Side-chain edits to a nanobody modelled against an HMA domain-containing protein

The surface covered by the starting nanobody (VHH) consists mainly of β-strands, where aromatic side chains lie among charged ones, together with a short helical stretch. It belongs to an HMA domain-containing protein from an endosymbiont of Galathealinum brachiosum. Every structure and binding outcome here comes from computation, and none from experiment.

Target sequence, possibly one domain of the protein: MSEQHYFRINGLNDESCVLKIEKALQAKSGVESFEIDFESEMAFIKSELSAEEISRVIDKEGYNAILIPE

Starting nanobody: QVQLQESGGGLVQPGGSLRLSCAASGSTDDINRMGWYRQDPGKGRELVALIYVNGFIKYAGSVKGRFTISRDNAKNTVYLEMSSLKPEDTAVYYCNAAAFASRGGVEDFWGQGTQVTVSS

Backbone model:
Amino acid sequence: MSEQHYFRINGLNDESCVLKIEKALQAKSGVESFEIDFESEMAFIKSELSAEEISRVIDKEGYNAILIPE
Amino acid sequence: QVQLQESGGGLVQPGGSLRLSCAASGSTDDINRMGWYRQDPGKGRELVALIYVNGFIKYAGSVKGRFTISRDNAKNTVYLEMSSLKPEDTAVYYCNAAAFASRGGVEDFWGQGTQVTVSS
Repeated sequence: MSEQHYFRINGLNDESCVLKIEKALQAKSGVESFEIDFESEMAFIKSELSAEEISRVIDKEGYNAILIPE
Repeated sequence: QVQLQESGGGLVQPGGSLRLSCAASGSTDDINRMGWYRQDPGKGRELVALIYVNGFIKYAGSVKGRFTISRDNAKNTVYLEMSSLKPEDTAVYYCNAAAFASRGGVEDFWGQGTQVTVSS
């Protein structure tokens, strides 16, 4: 059902970037929960969506999401 | 639904070492990170160290190089190895776990705290 995915996000220049990505993730159907850490540039996402679908949500906001293997 | 049990605090002289342990029980499958915060007398609670589910580790600048966090995944237990302790490290240390919540974000769970006192 829902799975956990981890991403490094390139392009986080300030904390407003985190809010923008959080807003996009909150609006996306199928994303259950998430935490983004600005300092480490990591996103931890629990979702029924594939890693590719999640990556597209983040990329659409202008950032580069790189999947971290489990 | 996550219960946290800390141990290992106590009184130590400056330059000494302590090891804190925190065991998580209950609904642990959704834990994203575990670690420690501390509360100085008269101040708010501050981050000390976190270890994320994927192994990523984050330290407060004031403890970097002196403290080491680690995790035993089989036991849902995290450890804080504290060395070169200073009087400024005196605080109540709280174990923290953050678990994925159903409405975005994470839910924090807290232990009862363990006193660390660094004094001559």

Residues are numbered sequentially along each chain, not by an antibody scheme. Each round edits the parent sequence, meaning the best design so far, and is compared with it. All edits are in the binder.

Round 1. R33N replaces Arg33 of CDR1, which lies against target Glu35 and forms a salt bridge with it. Predicted binding suffers severely, and the edit is dropped. The variant cannot be placed reliably on the target. Asparagine is shorter and neutral, so the lost charge pair is the likely cause.

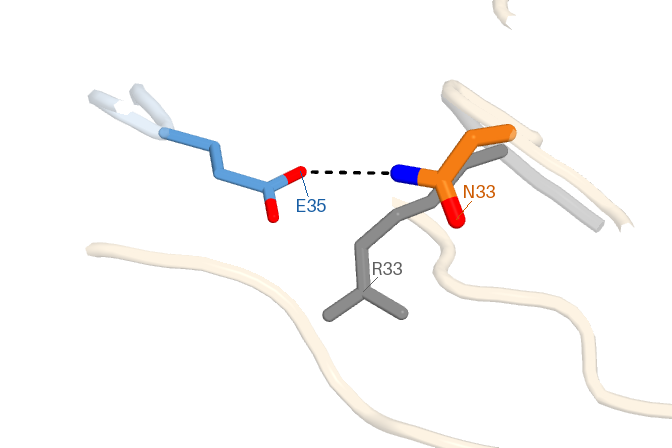
R33N near target Glu35, with the old side chain gray, the new one orange and the target blue. Only one of the repeated predictions is pictured each time, with dashes for its possible hydrogen bonds; the discussion ignores those that don't recur across predictions.

Round 2. F100E and G104T alter CDR3, where Phe100 rests on target Gln4, Ser33, Phe44 and Lys46, and Gly104 makes a backbone hydrogen bond with target Glu32. By the model's reckoning, the variant is a far weaker binder, and the parent stays. No dependable pose emerges. Losing the ring or crowding the glycine site could each be responsible.

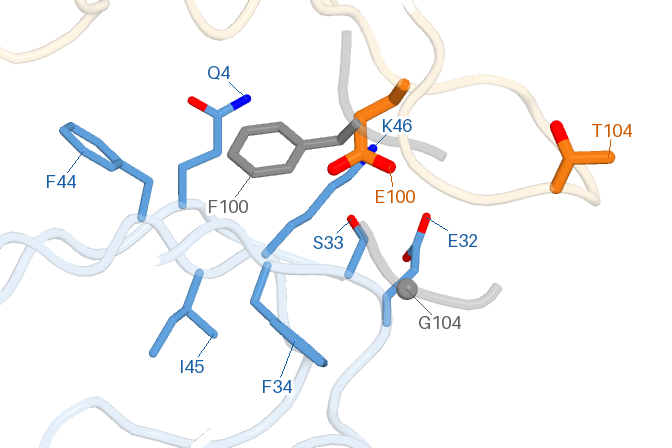
F100E and G104T laid onto the parent's pose, near target Glu32, Phe44 and Lys46.

Round 3. Y52F, V53I and K58N in CDR2 accompany F100Y. Tyr52 touches target Phe44, Val53 touches target Tyr6, Lys58 forms salt bridges with target Asp37 and Glu39, and Phe100 sits as before. The combination seems highly unfavorable to predicted binding and is discarded. Its placement is uncertain. The lost lysine charge is a plausible cause, though the conservative edits may also matter.

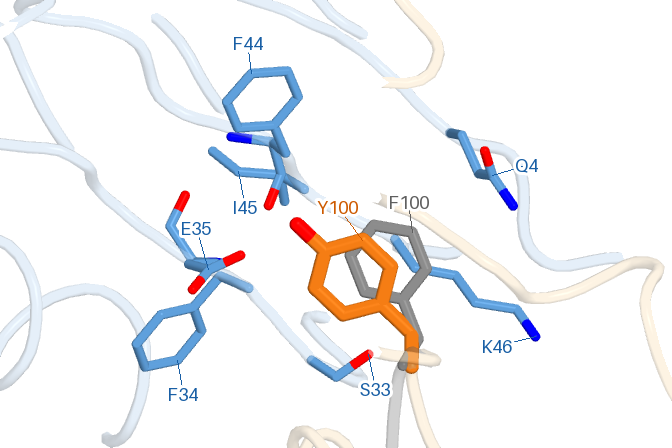
F100Y laid onto the parent's pose, near target Gln4, Phe44 and Lys46.

Round 4. N54I changes a CDR2 residue lying on target Tyr6 and Phe44, and A101G changes a CDR3 residue whose backbone bonds to target Ser33. Carrying both, the binder forms a stronger predicted interaction and becomes the parent sequence. Both positions keep their partners. Binder Asp29 and Gly104 gain backbone hydrogen bonds to target Gln4 and Phe34, respectively, and Phe100 reaches target Ile45. Isoleucine probably suits the aromatic rings better than a polar amide does, but neither edit is tested alone.

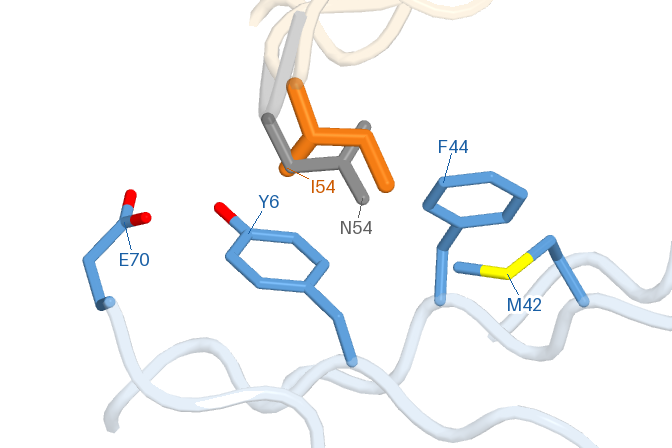
N54I beside target Tyr6, Met42 and Phe44.

Round 5. D29S in CDR1 and G101A affect residues whose backbones bond to target Gln4 and Ser33, respectively. The pair leaves the nanobody about as good a binder in the model, so the parent stays. Both bonds persist, as backbone bonds can when side chains change, and binder Gly104 adds one to target Ser33.

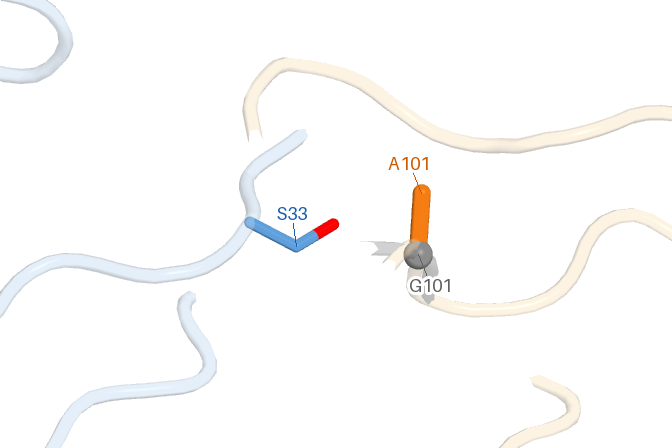
G101A beside target Ser33.

Round 6. D30S, I54E, F100L and V106A span the three CDRs. Asp30 pairs with target Lys46, Ile54 and Phe100 flank target Phe44, and Val106 touches target Glu35. On the matter of these edits, predicted binding suffers greatly, and none is kept. The model settles on no trustworthy arrangement. Removing a salt bridge, shrinking nonpolar side chains and putting a charge against aromatic rings could all contribute.

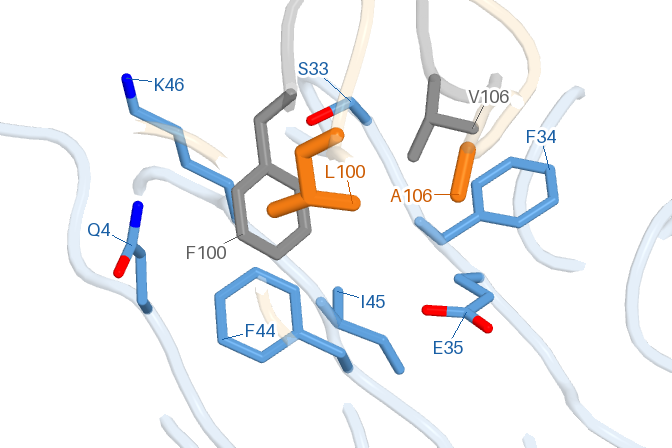
F100L and V106A near target Glu35, Phe44 and Lys46.

Round 7. Y52R and V106Y replace residues resting on target Phe44 and Glu35, respectively. By the model's reckoning, this variant binds much more weakly, so the parent stands. Its contacts cannot be assigned with confidence. Arginine may replace the ring poorly despite the nearby acids, or tyrosine may be too large for the valine site.

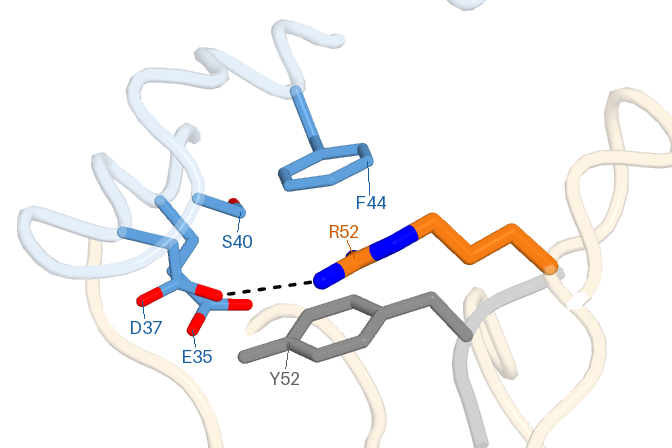
Y52R near target Glu35, Asp37, Ser40 and Phe44.

Round 8. I31L and N32L in CDR1 accompany S102P and G105R in CDR3. Ile31 has no persistent contact, Asn32 hydrogen-bonds to target Glu35 and touches Phe44, Ser102 grazes target Glu32, and the Gly105 backbone bonds to target Ser33. The set appears favorable to predicted binding and enters the parent sequence. Leu32 lies against target Glu35 and Phe44, Leu31 stays clear, and Pro102 and Arg105 only brush the target. Binder Tyr52 now hydrogen-bonds to Glu35, Ile54 reaches Met42, and Val106 pairs with the Phe34 backbone, while Asp29 and Val53 lose their contacts. Better nonpolar cover of Phe44 or a stiffer CDR3 may explain the gain, which cannot be assigned to one edit.

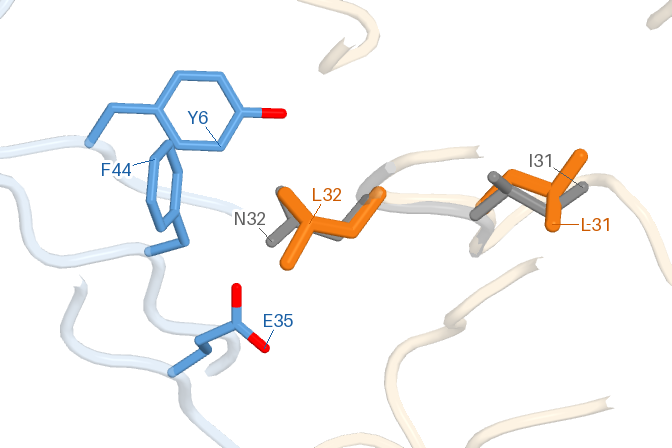
N32L and I31L, with target Tyr6, Glu35 and Phe44.

Round 9. D30Y and F100Y replace neighbors of target Gln4 and Lys46, which Asp30 holds by a hydrogen bond and a salt bridge and Phe100 covers with its ring. Carrying these tyrosines, the binder forms a much weaker predicted interaction and is set aside. No reliable pose is found. The lost charge pair may be responsible, or the added hydroxyl at position 100 may fit poorly.

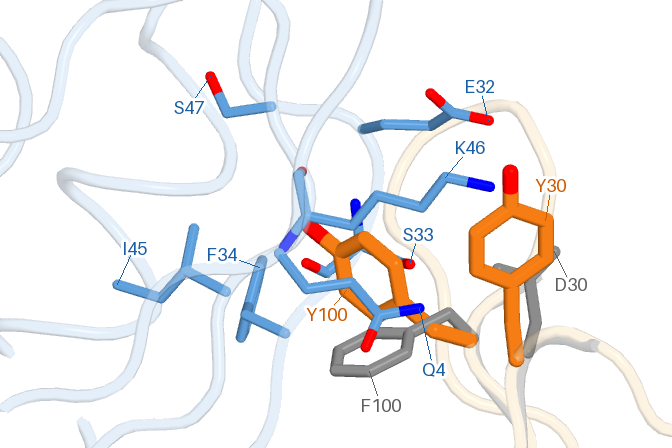
F100Y and D30Y laid onto the parent's pose, near target Gln4, Ile45 and Lys46.

Round 10. G101A, now alone, changes the glycine whose backbone bonds to target Ser33. It leaves the nanobody a stronger predicted binder and is carried forward. That bond remains, binder Gly104 also bonds to Ser33, and Arg105 settles against target Glu22, although Asp30 loses its bond to Gln4 and Ile54 leaves Met42. Alanine may steady the loop. The edit made little difference alongside D29S in round 5, so its value may depend on the surrounding sequence.

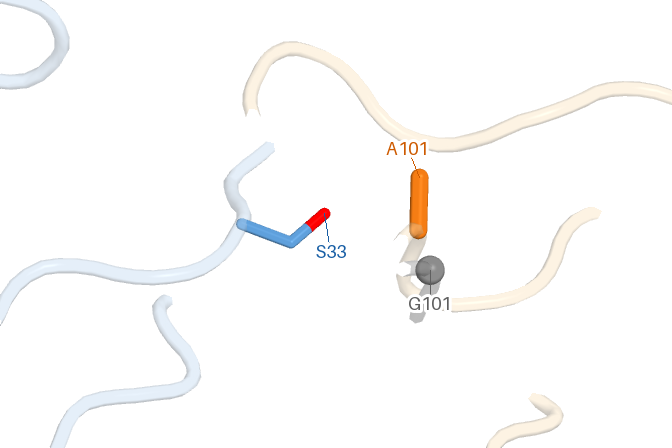
G101A beside target Ser33.

Round 11. L32I changes the leucine lying on target Glu35 and Phe44, and V106N changes the valine that touches Glu35 and pairs with the target Phe34 backbone. Predicted binding suffers sharply, and the parent stays. Ile32 retains only Phe44, while Asn106 hydrogen-bonds to Ser33, Glu35 and the Phe34 backbone. Binder Asp29 and Asp30 regain Gln4 and Ile54 regains Met42, but Gly104 loses its bond with Phe34, Arg105 leaves Glu22, and Lys58 no longer packs against Asp37. The new polar bonds apparently do not offset the lost packing and backbone pairing.

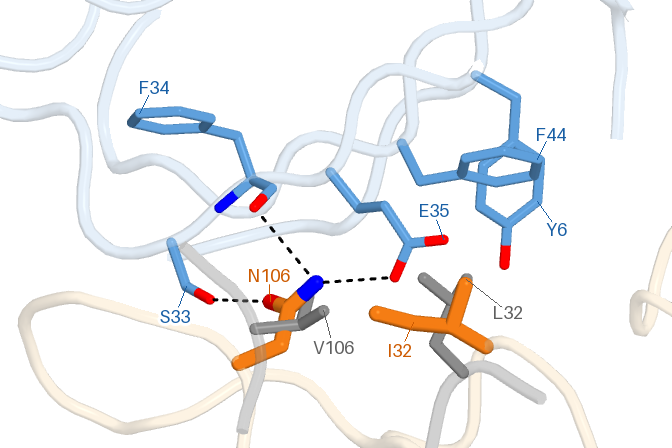
V106N and L32I near target Ser33, Phe34, Glu35 and Phe44.

Round 12. T28I changes a CDR1 residue with no lasting target contact. By the model's reckoning, the variant binds about as well as the parent, which is retained. Ile28 also stays off the target, which probably explains the indifference.

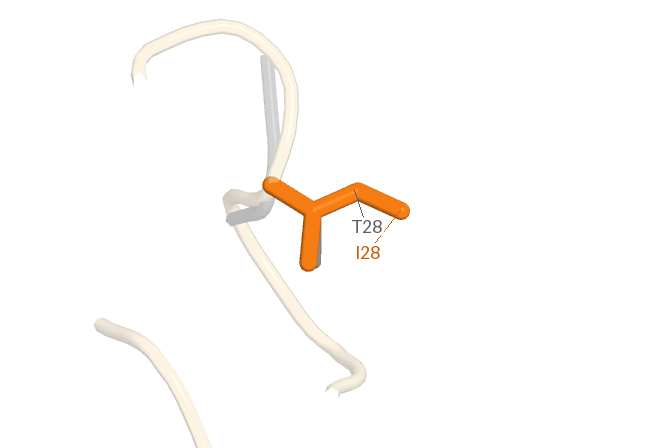
T28I, with no target residue close enough to be drawn.

Round 13. D29S in CDR1 and A98G in CDR3 replace residues that make no consistent contact with the target. The pair seems favorable to predicted binding and joins the parent sequence. Ser29 only grazes target Gln4, and Gly98 stays clear. The contacts do not explain the gain.

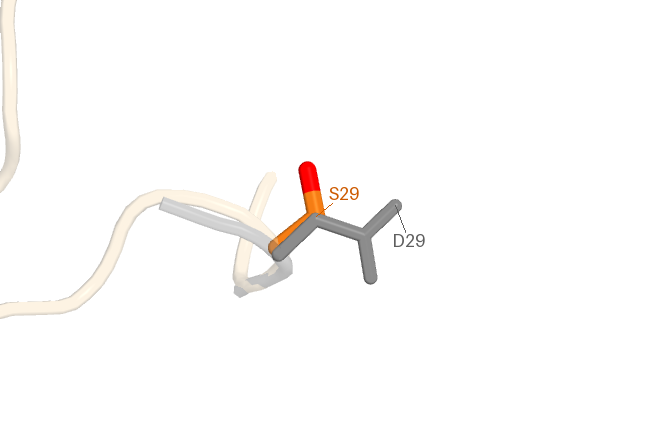
D29S, with no target residue close enough to be drawn.

Round 14. F100Y, A101Q, R103Q and G104P all fall in CDR3. Phe100 covers its patch around target Phe44, Ala101 bonds to target Ser33, Arg103 bonds to the backbone of target Gln26 and Val31, and the Gly104 backbone bonds to target Glu32, Ser33 and Phe34. Carrying these edits, the binder forms a far weaker predicted interaction, and the parent stays. Tyr100 and Gln101 keep their partners, but Gln103 bonds to Ser33 instead. Pro104 touches Gln26 and Phe34 and keeps only the Phe34 bond, while binder Arg105 stops packing on Glu22 and Phe34. Proline lacks a backbone NH and glutamine lacks arginine's reach, so either could loosen the loop's hold.

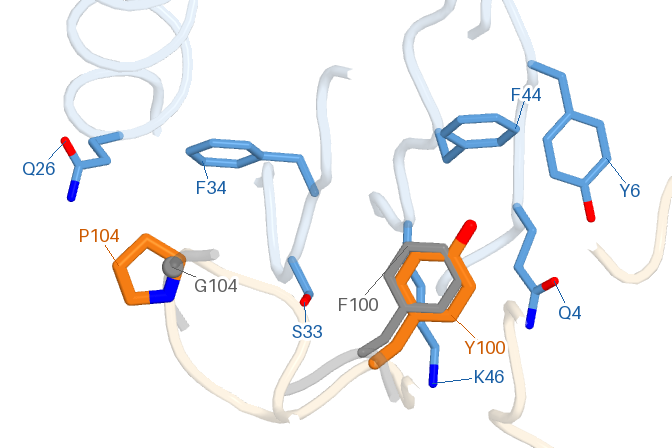
F100Y and G104P near target Gln26, Ser33, Phe34 and Phe44.

Round 15. K58Y replaces the lysine paired with target Asp37 and Glu39, and G104N replaces the glycine bonded to target Glu32, Ser33 and Phe34. They leave the nanobody a much weaker predicted binder and are dropped. Tyr58 merely brushes Glu39. Asn104 presses on Gln26 and Phe34 and keeps only the Glu32 bond, while binder Arg103 loses Gln26 and Arg105 loses Glu22. Both the missing charge and a side chain that displaces CDR3 are plausible causes.

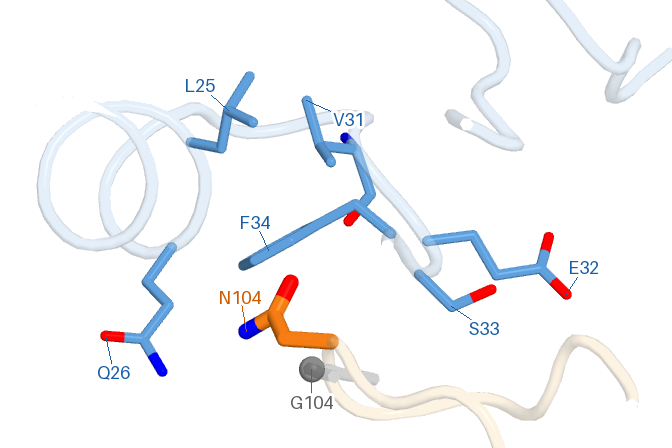
G104N near target Gln26, Glu32, Ser33 and Phe34.

Round 16. F100Q, R103Q, G104E and R105K alter CDR3. Phe100, Arg103 and Gly104 sit as in round 14, and Arg105 lies on target Phe34 and forms a salt bridge with Glu22. On the matter of these edits, predicted binding falls steeply, and the parent stays. The variant has no credible pose. Loss of the ring, an added acid near target Glu32 and loss of the arginines could each contribute.

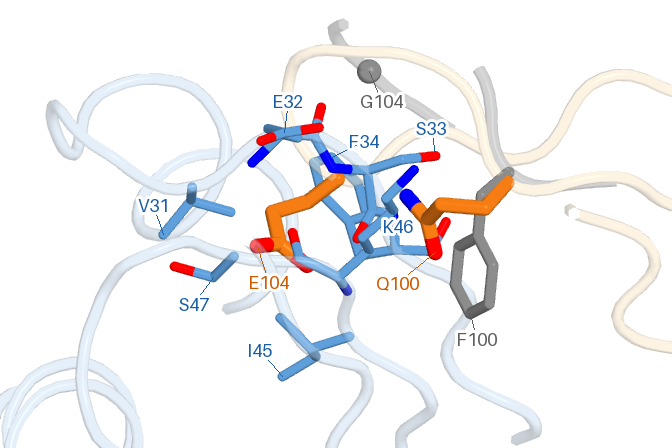
F100Q and G104E laid onto the parent's pose, near target Glu32, Phe34 and Lys46.

The best design is that of round 13, which differs from the start by D29S, I31L, N32L, N54I, A98G, S102P and G105R. Its interface is modelled confidently, and it is predicted to bind far better than the starting nanobody.

Final sequence: QVQLQESGGGLVQPGGSLRLSCAASGSTSDLLRMGWYRQDPGKGRELVALIYVIGFIKYAGSVKGRFTISRDNAKNTVYLEMSSLKPEDTAVYYCNAGAFAPRGRVEDFWGQGTQVTVSS

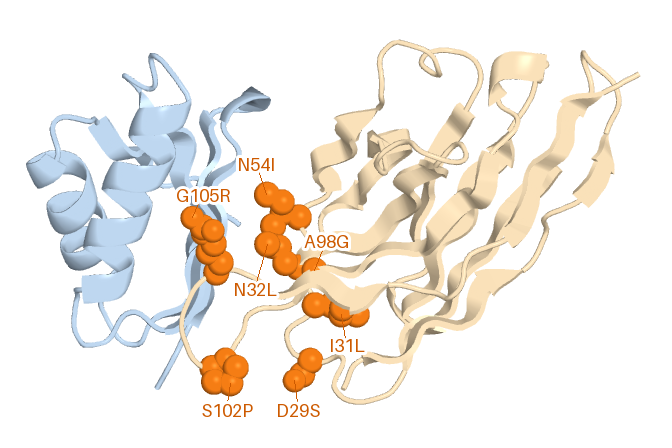
The final complex, with the target pale blue, the binder pale orange and side chains that differ from the start as orange spheres.

For this target, the predictions favor nonpolar cover of Phe44 and its neighbors, supplied by binder Leu32, Tyr52, Ile54 and Phe100. Around that core they favor complementary charges: binder Arg33 with target Glu35, Lys58 with Asp37 and Glu39, Arg105 with Glu22, and Asp30 with Lys46. They also favor a CDR3 whose backbone bonds along the target strand from Glu32 to Phe34, with alanine at 101, glycine at 104 and valine at 106, while Arg103 reaches the target backbone at Gln26 and Val31.

They disfavor removing the charges at binder positions 30, 33 and 58, adding any tested side chain at 104, and replacing Phe100, even with tyrosine. Of these preferences, only Arg33 and Ala101 rest on single edits, and the others are inferred from contacts and combined edits.